# Fitting a minibinder to a release factor methyltransferase

How do you cover an exposed oily patch when charged side chains surround it? That is the problem posed by this site on the peptide chain release factor N(5)-glutamine methyltransferase from Nautiliaceae. A phenylalanine and nearby leucines sit among lysines and aspartates, so a binder must shield the nonpolar surface while leaving the charges either paired or in water. Every structure and binding effect described here is computed, and none has been measured.

Target sequence: MQIKDFLKETNGSYILEKVLNKDKTWLFLHDDLEVPKEAVEILQKVKSGYPIEYIFEEVWFYGDRFYIKEGVLIPRDDTEAVLERAIKLINEKCKTKSEKCKVVDCCTGSGVIAIEIAKHTNAKVIATDISDTAIEVAEKNIALHNVDVEIKKCDLLNCEGKEIKADILVSNPPYVENSWEKPNEFEPDLAFFGGDDGLDIVKELILKAKDLKYKAAVIEIGYNQKELLSGFLKDKVESFEFFNDLAGNVRGVEIIF

Starting minibinder, 86 residues: SEMTDGAFEAAVDNADLMTREQLKEVVRRVQAYFRRDPGARRRARRRRRRIERYLREARREYARLEEDADELELRIYFYEVLLDLI

Computed backbone of the complex, before any changes:
């Protein structure tokens, strides 16, 4: 197989640039050369459903490059809408100079939300996850981006029996219905499934944040969960507003407690 | 045979009339020209919007085709390479 034929494949240029350590110009000028066996093996693995992000251990989120590895949810572009809403809320609610607004990114995964909040606000940011692998990946990303984010191993907001108190909760929790299939089999189940209707973790987070006197929350949800979550929230919080991603699908909820 | 600003502009505007080997030769000569004369690279940036427009037009036409369109794939990649070089 020649480079020119491989370049027609989805991810073809990216795979060859990585394997050969060459840019698009070099690949174009040498497109009659044979493709390395390694590149063909990678393409076949990706075609079988293995995430290319786990092969090259990188992903882009909000214009930045992050480390990722197997065992940690790969950040989705749709989550950028949640991040943008959170940045806006933090900057609106946390204008005082006397003390930094404290923000928790619960279920941080690779740390992308926490890191981007630290880059775009003056908030004090804490990131939490229950997964040792997620904490390892998030720590590496915190170091790579040189941001002041505190990372803790916690069961949601409970860190070894001590509840984390903050001003604003941001979270992309597991919200996929247990009966649904994952987008791919290689990402961790814990990162996706949130009960029969997908809302067990979301509801638990909301009630815990309310009890701990958080001021607000921004939480990612599934496109089909607005109605059920509206009913749950109606008599429990001061106000709530659902918002969409760029594709026009419901993506999250902003809650004022 | 030597790349000039005029030859660069002609290649950009007439890429649809060129073979794979001719387009590869254009890229080689552009690389050498920009290395020899950094001012040429800066002047070539005046064509960025036109190259981007040709790229968008080629991509739209490619998306409408139900058949393999090797010529469009070739031009798309050529425009992308030029945008990387300028």
């Amino acid at each position: 197989m020649q480079i020119k034929d491989f370049l027609k494949e989805t991810n073809g240029s990216y795979i060859l640039e990585k394997v050969l350590n060459k840019d698009k110009t070099w690949l174009f000028l040498h497109d009659d050369l044979e493709v390395p066996k390694e590149a063909v093996e990678i393409l076949q693995k990706v075609k079988s459903g293995y995430p290319i992000e786990y092969i090259f251990e990188e992903v882009w989120f909000y214009g930045d490059r992050f480390y990722i590895k197997e065992g940690v949810l790969i950040p989705r572009d749709d989550t950028e809408a949640v991040l943008e809403r959170a940045i806006k809320l933090i900057n609106e609610k946390c204008k005082t100079k006397s003390e930094k607004c404290k923000v928790v990114d619960c279920c941080t995964g690779s740390g992308v939300i926490a890191i981007e909040i630290a880059k775009h606000t003056n908030a004090k940011v804490i990131a939490t996850d229950i997964s040792d692998t997620a904490i390892e990946v998030a720590e590496k990303n915190i170091a790579l981006h040189n941001v002041d984010v505190e990372i803790k191993k916690c069961d949601l907001l409970n860190c070894e029996g001590k509840e984390i108190k903050a001003d604003i909760l941001v979270s992309n929790p597991p919200y996929v219905e247990n009966s649904w299939e994952k987008p791919n089999e290689f990402e961790p189940d814990l990162a996706f499934f949130g009960g029969d209707d997908g809302l067990d973790i979301v509801k638990e987070l909301i009630l815990k944040a309310k009890d701990l006197k958080y001021k607000a929350a921004v939480i990612e949800i599934g496109y089909n969960q607005k109605e059920l979550l509206s009913g749950f929230l109606k008599d429990k919080v001061e106000s709530f507003e659902f918002f969409n991603d760029l594709a026009g699908n419901v993506r999250g909820v902003e809650i004022i407690f | 045979s030597e790349m000039t600003d005029g030859a660069f502009e002609a290649a950009v505007d007439n890429a649809d009339l060129m073979t794979r080997e001719q387009l590869k030769e254009v890229v080689r000569r552009v690389q050498a020209y920009f290395r020899r004369d950094p001012g040429a690279r800066r002047r070539a940036r005046r064509r960025r919007r036109r190259i981007e427009r040709y790229l968008r037009e080629a991509r739209r036409e490619y998306a409408r085709l139900e058949e393999d369109a090797d010529e469009l794939e070739l031009r798309i990649y050529f425009y992308e390479v030029l945008l990387d070089l300028i």

The binder meets the site with its second and fourth helices. All edits are to the binder, and each round is compared with the parent sequence, meaning the best design so far.

## Round 1: Asp70Gly/Leu85Lys

Does Asp70Gly/Leu85Lys compromise predicted binding relative to the parent sequence?

Result: Yes, it compromises it, and the pair is dropped.

Both positions lie in helix 4. Asp70 forms a salt bridge with target Lys8, while Leu85 only grazes target Thr25. The variant has no reliably predicted pose. Glycine removes the charge and tends to loosen helices, which may explain the loss, but neither edit is tested alone.

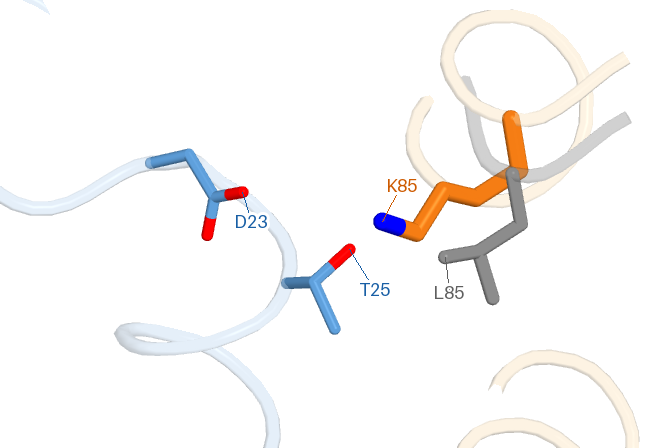
Leu85Lys near target Asp23 and Thr25, with the old side chain gray, the new one orange and target residues blue. These views use one predicted model apiece and draw its polar contacts as dashes; the text counts only contacts that most of the models share.

## Round 2: Arg20Gln

Does predicted binding get worse or better with Arg20Gln?

Result: Worse, most likely, so Arg20 stays.

From helix 2, Arg20 pairs with target Asp31 and rests against target Lys4, despite their like charges. Glutamine would ease that repulsion but give up the salt bridge. The variant cannot be placed with confidence, so we can only infer that the bridge matters more.

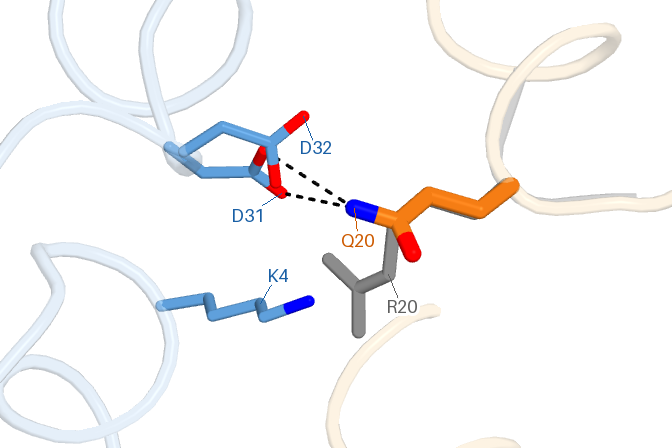
Arg20Gln beside target Lys4, Asp31 and Asp32.

## Round 3: Lys24Arg

Does the Lys24Arg variant lose predicted affinity for the target?

Result: Yes, predicted affinity is lost, and the lysine is kept.

Binder Lys24, in helix 2, lies against target Phe28, Leu29 and Asp31, forming a salt bridge with the aspartate. Arginine preserves the charge, yet no convincing complex emerges. Its broad, flat tip may fit poorly where the slimmer lysine sits.

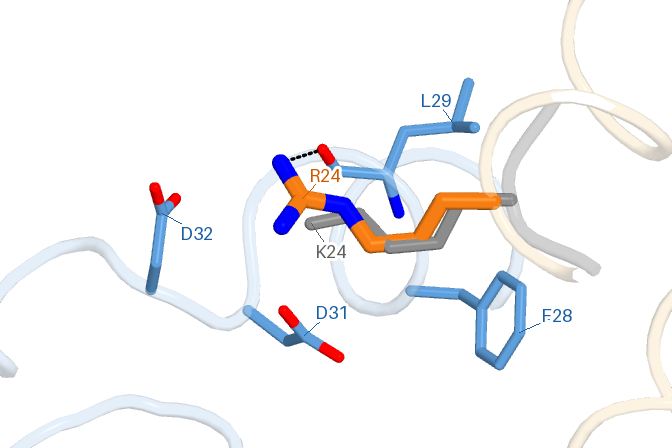
Lys24Arg with target Phe28, Leu29, Asp31 and Asp32.

## Round 4: Leu23Ile/Asp68Ser

In what direction, if any, would Leu23Ile/Asp68Ser move predicted binding?

Result: Downward, and neither edit is kept.

Leu23 in helix 2 touches target Phe28, whereas Asp68 sits in a loop without a steady target partner. The variant's pose is uncertain. Isoleucine branches closer to the backbone and serine removes a charge, so either could be responsible.

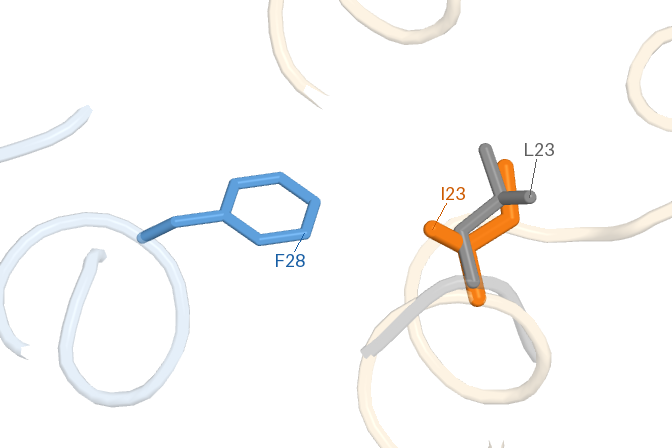
Leu23Ile next to target Phe28.

## Round 5: Val81Arg

Is Val81Arg expected to compromise binding relative to the parent sequence?

Result: Yes, it is, so Val81 remains.

Val81 in helix 4 nestles among target Lys24, Thr25 and Phe28. With arginine, the binder finds no dependable placement. A long, positive side chain probably suits this close-packed spot poorly, especially beside a target lysine.

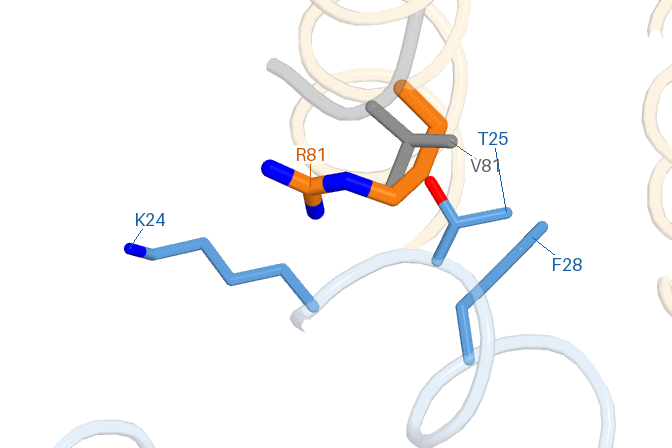
Val81Arg among target Lys24, Thr25 and Phe28.

## Round 6: Val81His

Can you tell whether modelled binding gets worse or better with Val81His?

Result: Worse, most likely, and the parent sequence stands.

Histidine is largely neutral, yet it too leaves the pose unresolved, so positive charge is unlikely to be the whole problem. Valine's contacts with target Lys24, Thr25 and Phe28 may depend on its being compact and nonpolar.

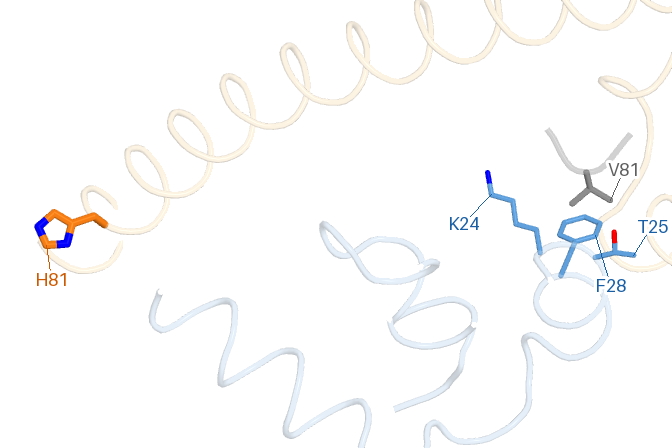
Val81His laid onto the parent sequence's pose, with target Lys24, Thr25 and Phe28.

## Round 7: Asp68Glu

Is the Asp68Glu variant predicted to lose affinity?

Result: Yes, a loss is predicted, and the edit is set aside.

Glutamate keeps the negative charge and lengthens this loop side chain by one carbon. Asp68 has no persistent target contact in the parent sequence, and the variant has no trustworthy pose, so the contacts do not explain this result.

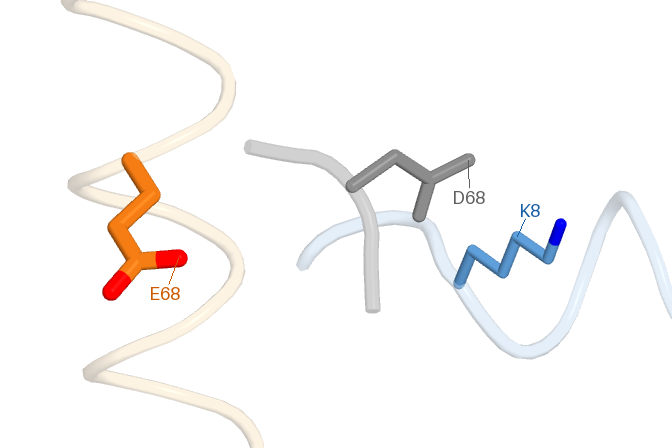
Asp68Glu overlaid on the parent sequence's pose, with target Lys8.

## Round 8: Asp68Arg

Which way, if at all, would Asp68Arg move computed binding?

Result: Downward, so Asp68 stays.

The loop charge is now reversed, and again the binder cannot be positioned reliably. Repulsion from target Lys8 is conceivable, but would not account for the glutamate result. Aspartate may instead favor a useful loop shape, though that is conjecture.

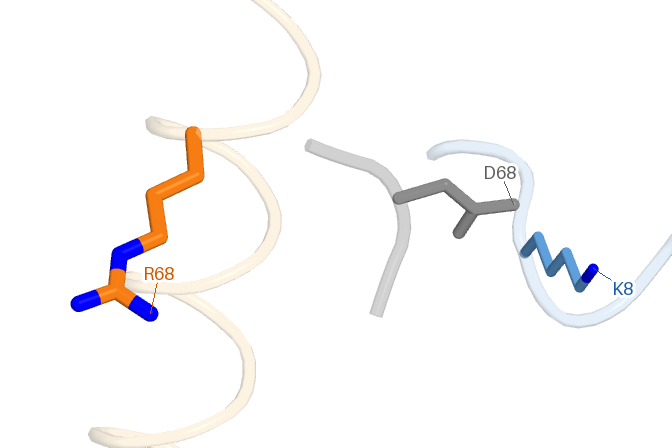
Asp68Arg superimposed on the parent sequence's pose, with target Lys8.

## Round 9: Leu23Lys

Does Leu23Lys compromise predicted binding relative to the parent sequence?

Result: No, it roughly matches it, and the parent sequence is retained.

Lysine leans on target Phe28 as leucine does, although binder Gln31 loses touch with target Thr25. The hydrocarbon stretch of lysine can plausibly stand in for leucine while its charged tip stays in water.

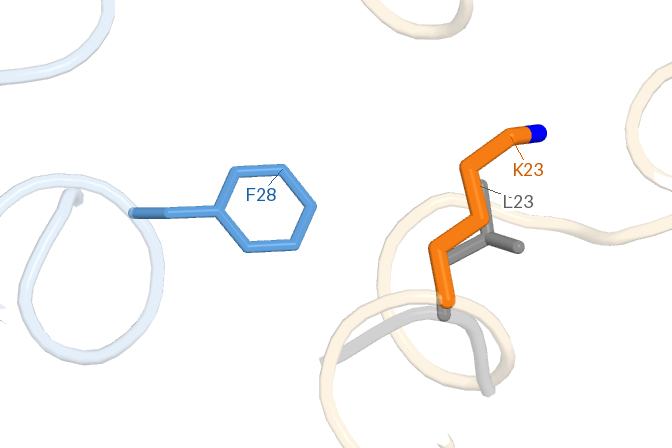
Leu23Lys beside target Phe28.

## Round 10: Tyr77Val

Does predicted binding get worse or better with Tyr77Val?

Result: Better, most likely, and this variant becomes the parent sequence.

Tyr77 in helix 4 touches target Leu7, Lys24 and Phe28, and hydrogen-bonds to that lysine's backbone. Valine keeps only the Phe28 contact, while binder Asp68 gains a salt bridge to target Lys8. The smaller side chain may let the binder settle more comfortably. A well-connected residue is not necessarily the best one for its position.

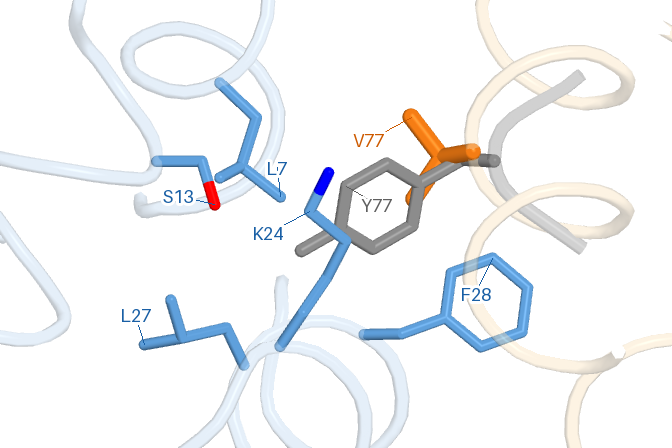
Tyr77Val with target Leu7, Ser13, Lys24, Leu27 and Phe28.

## Round 11: Val81Ser

Does the Val81Ser variant lose computed affinity?

Result: Yes, the computed loss is large, and valine is retained.

Serine replaces the hydrocarbon that meets target Lys24, Thr25 and Phe28 with a small polar group, and no credible pose results. Excess bulk cannot be the cause here. Taken with arginine and histidine, this suggests that the spot needs filling with nonpolar surface.

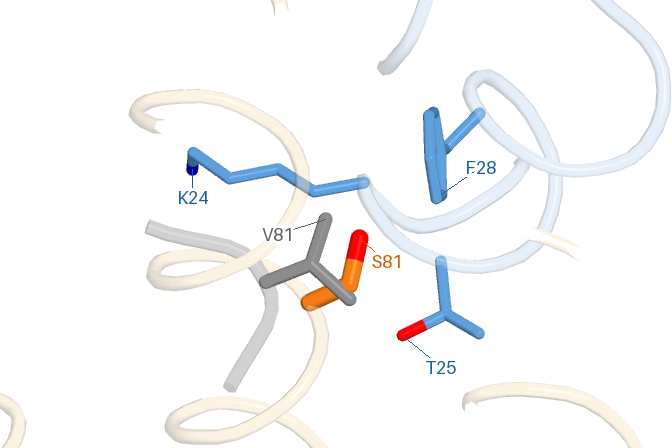
Val81Ser alongside target Lys24, Thr25 and Phe28.

## Round 12: Lys24Tyr

In what direction, if any, would Lys24Tyr move predicted binding?

Result: Sharply downward, so the edit is discarded.

In the current parent sequence, binder Lys24 lies across target Phe28 and Leu29 and pairs with target Asp31. Tyrosine cannot form that salt bridge, and the variant's placement is uncertain. Since arginine also fares worse, both charge and shape probably matter.

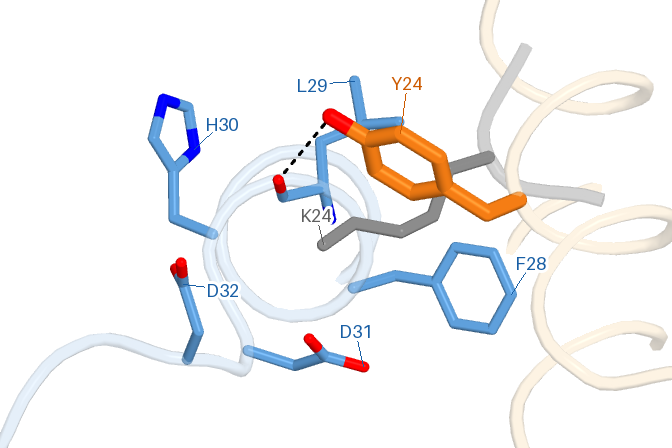
Lys24Tyr with target Phe28, Leu29, His30, Asp31 and Asp32.

## Round 13: Ala69Asp/Leu74Ala

Does Ala69Asp/Leu74Ala compromise modelled binding relative to the parent sequence?

Result: No, it is a predicted improvement, and both edits are carried forward.

Loop position 69 has no lasting target contact before or after. In helix 4, Leu74 presses on target Phe28, which alanine merely brushes. Elsewhere, binder Leu23 regains contact with Phe28 and Val77 reaches target Lys24, while Asp70 loses its bridge to target Lys8. Trimming position 74 may let its neighbors approach, but the two edits' contributions cannot be separated.

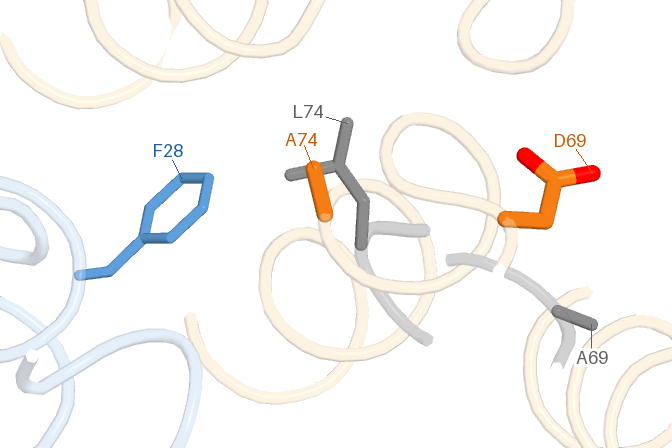
Ala69Asp/Leu74Ala with target Phe28.

## Round 14: Glu73Phe

Can you tell whether predicted binding gets worse or better with Glu73Phe?

Result: Better, most likely, and the edit joins the parent sequence.

Glu73 in helix 4 rests against target Lys8 and forms a salt bridge with it. Phenylalanine gives up the bridge but covers both Lys8 and target Leu7. Binder Asp68 now packs against Lys8, and Asp70 pairs with it again, though close to the like charge of target Asp5. Binder Arg20 stops packing against target Lys4. The ring probably buries more nonpolar surface while the aspartates satisfy the charge of Lys8.

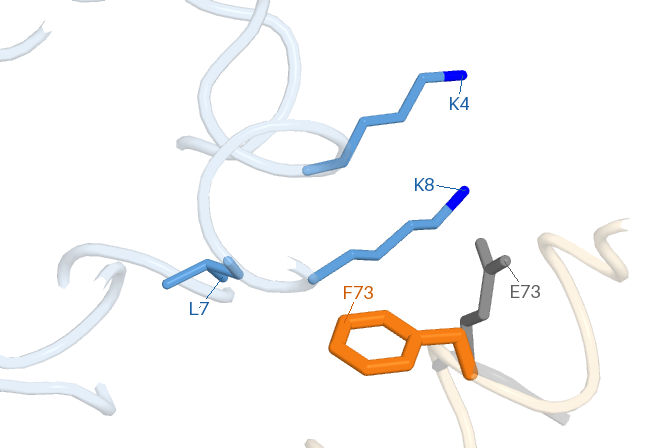
Glu73Phe near target Lys4, Leu7 and Lys8.

## Round 15: Phe73Tyr

Does the Phe73Tyr variant lose predicted affinity?

Result: No, predicted affinity is about the same, and Phe73 stays.

Tyrosine keeps the contacts with target Leu7 and Lys8 and adds a hydrogen bond to the Leu7 backbone. Binder Asp68 also comes near target Asp5, a like charge. That repulsion, or the cost of taking the hydroxyl out of water, may offset the new bond.

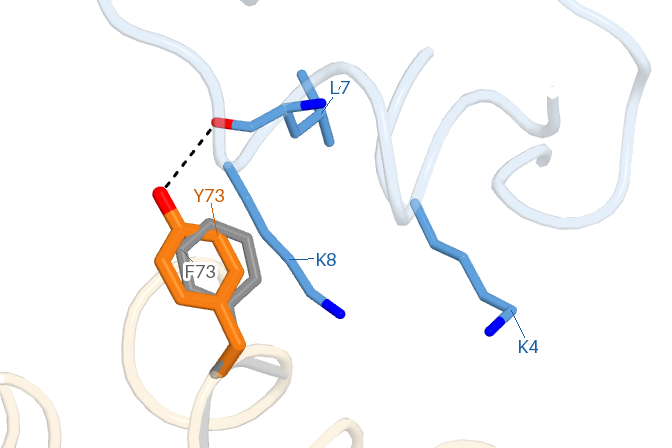
Phe73Tyr beside target Lys4, Leu7 and Lys8.

## What this target wants from a binder

The best design overall comes from round 14 and carries Ala69Asp/Glu73Phe/Leu74Ala/Tyr77Val. It is predicted to bind far better than the start, with a confidently modelled interface.

Final sequence: SEMTDGAFEAAVDNADLMTREQLKEVVRRVQAYFRRDPGARRRARRRRRRIERYLREARREYARLEEDDDELFARIVFYEVLLDLI

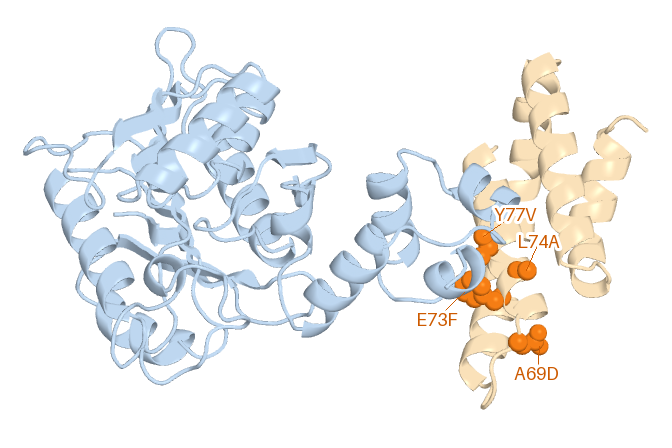
The whole final complex, with the target pale blue, the binder pale orange and side chains that differ from the start as orange spheres.

The predictions favor a hydrocarbon cradle around target Phe28, built from binder Leu23, Val27, Val77, Phe78, Val81 and the stem of Lys24. Position 81 appears to need a compact, nonpolar side chain, and position 77 does better with valine than tyrosine. Alanine suits position 74, at least alongside Asp69, while position 23 accepts leucine or lysine. At position 73, an aromatic ring over target Leu7 and Lys8 is favored, with no evident benefit from a hydroxyl.

Around that core, the predictions favor complementary charges: binder Arg20 and Lys24 facing target Asp31, and binder Asp68 and Asp70 facing target Lys8. Binder Glu80 also pairs with target Lys24, although it, like Val27 and Phe78, is never varied.

They argue against polar or charged replacements at binder position 81, glutamine at 20, tyrosine at 24 and arginine at 68. Even charge-preserving edits call for care, since Lys24Arg and Asp68Glu both lower predicted binding.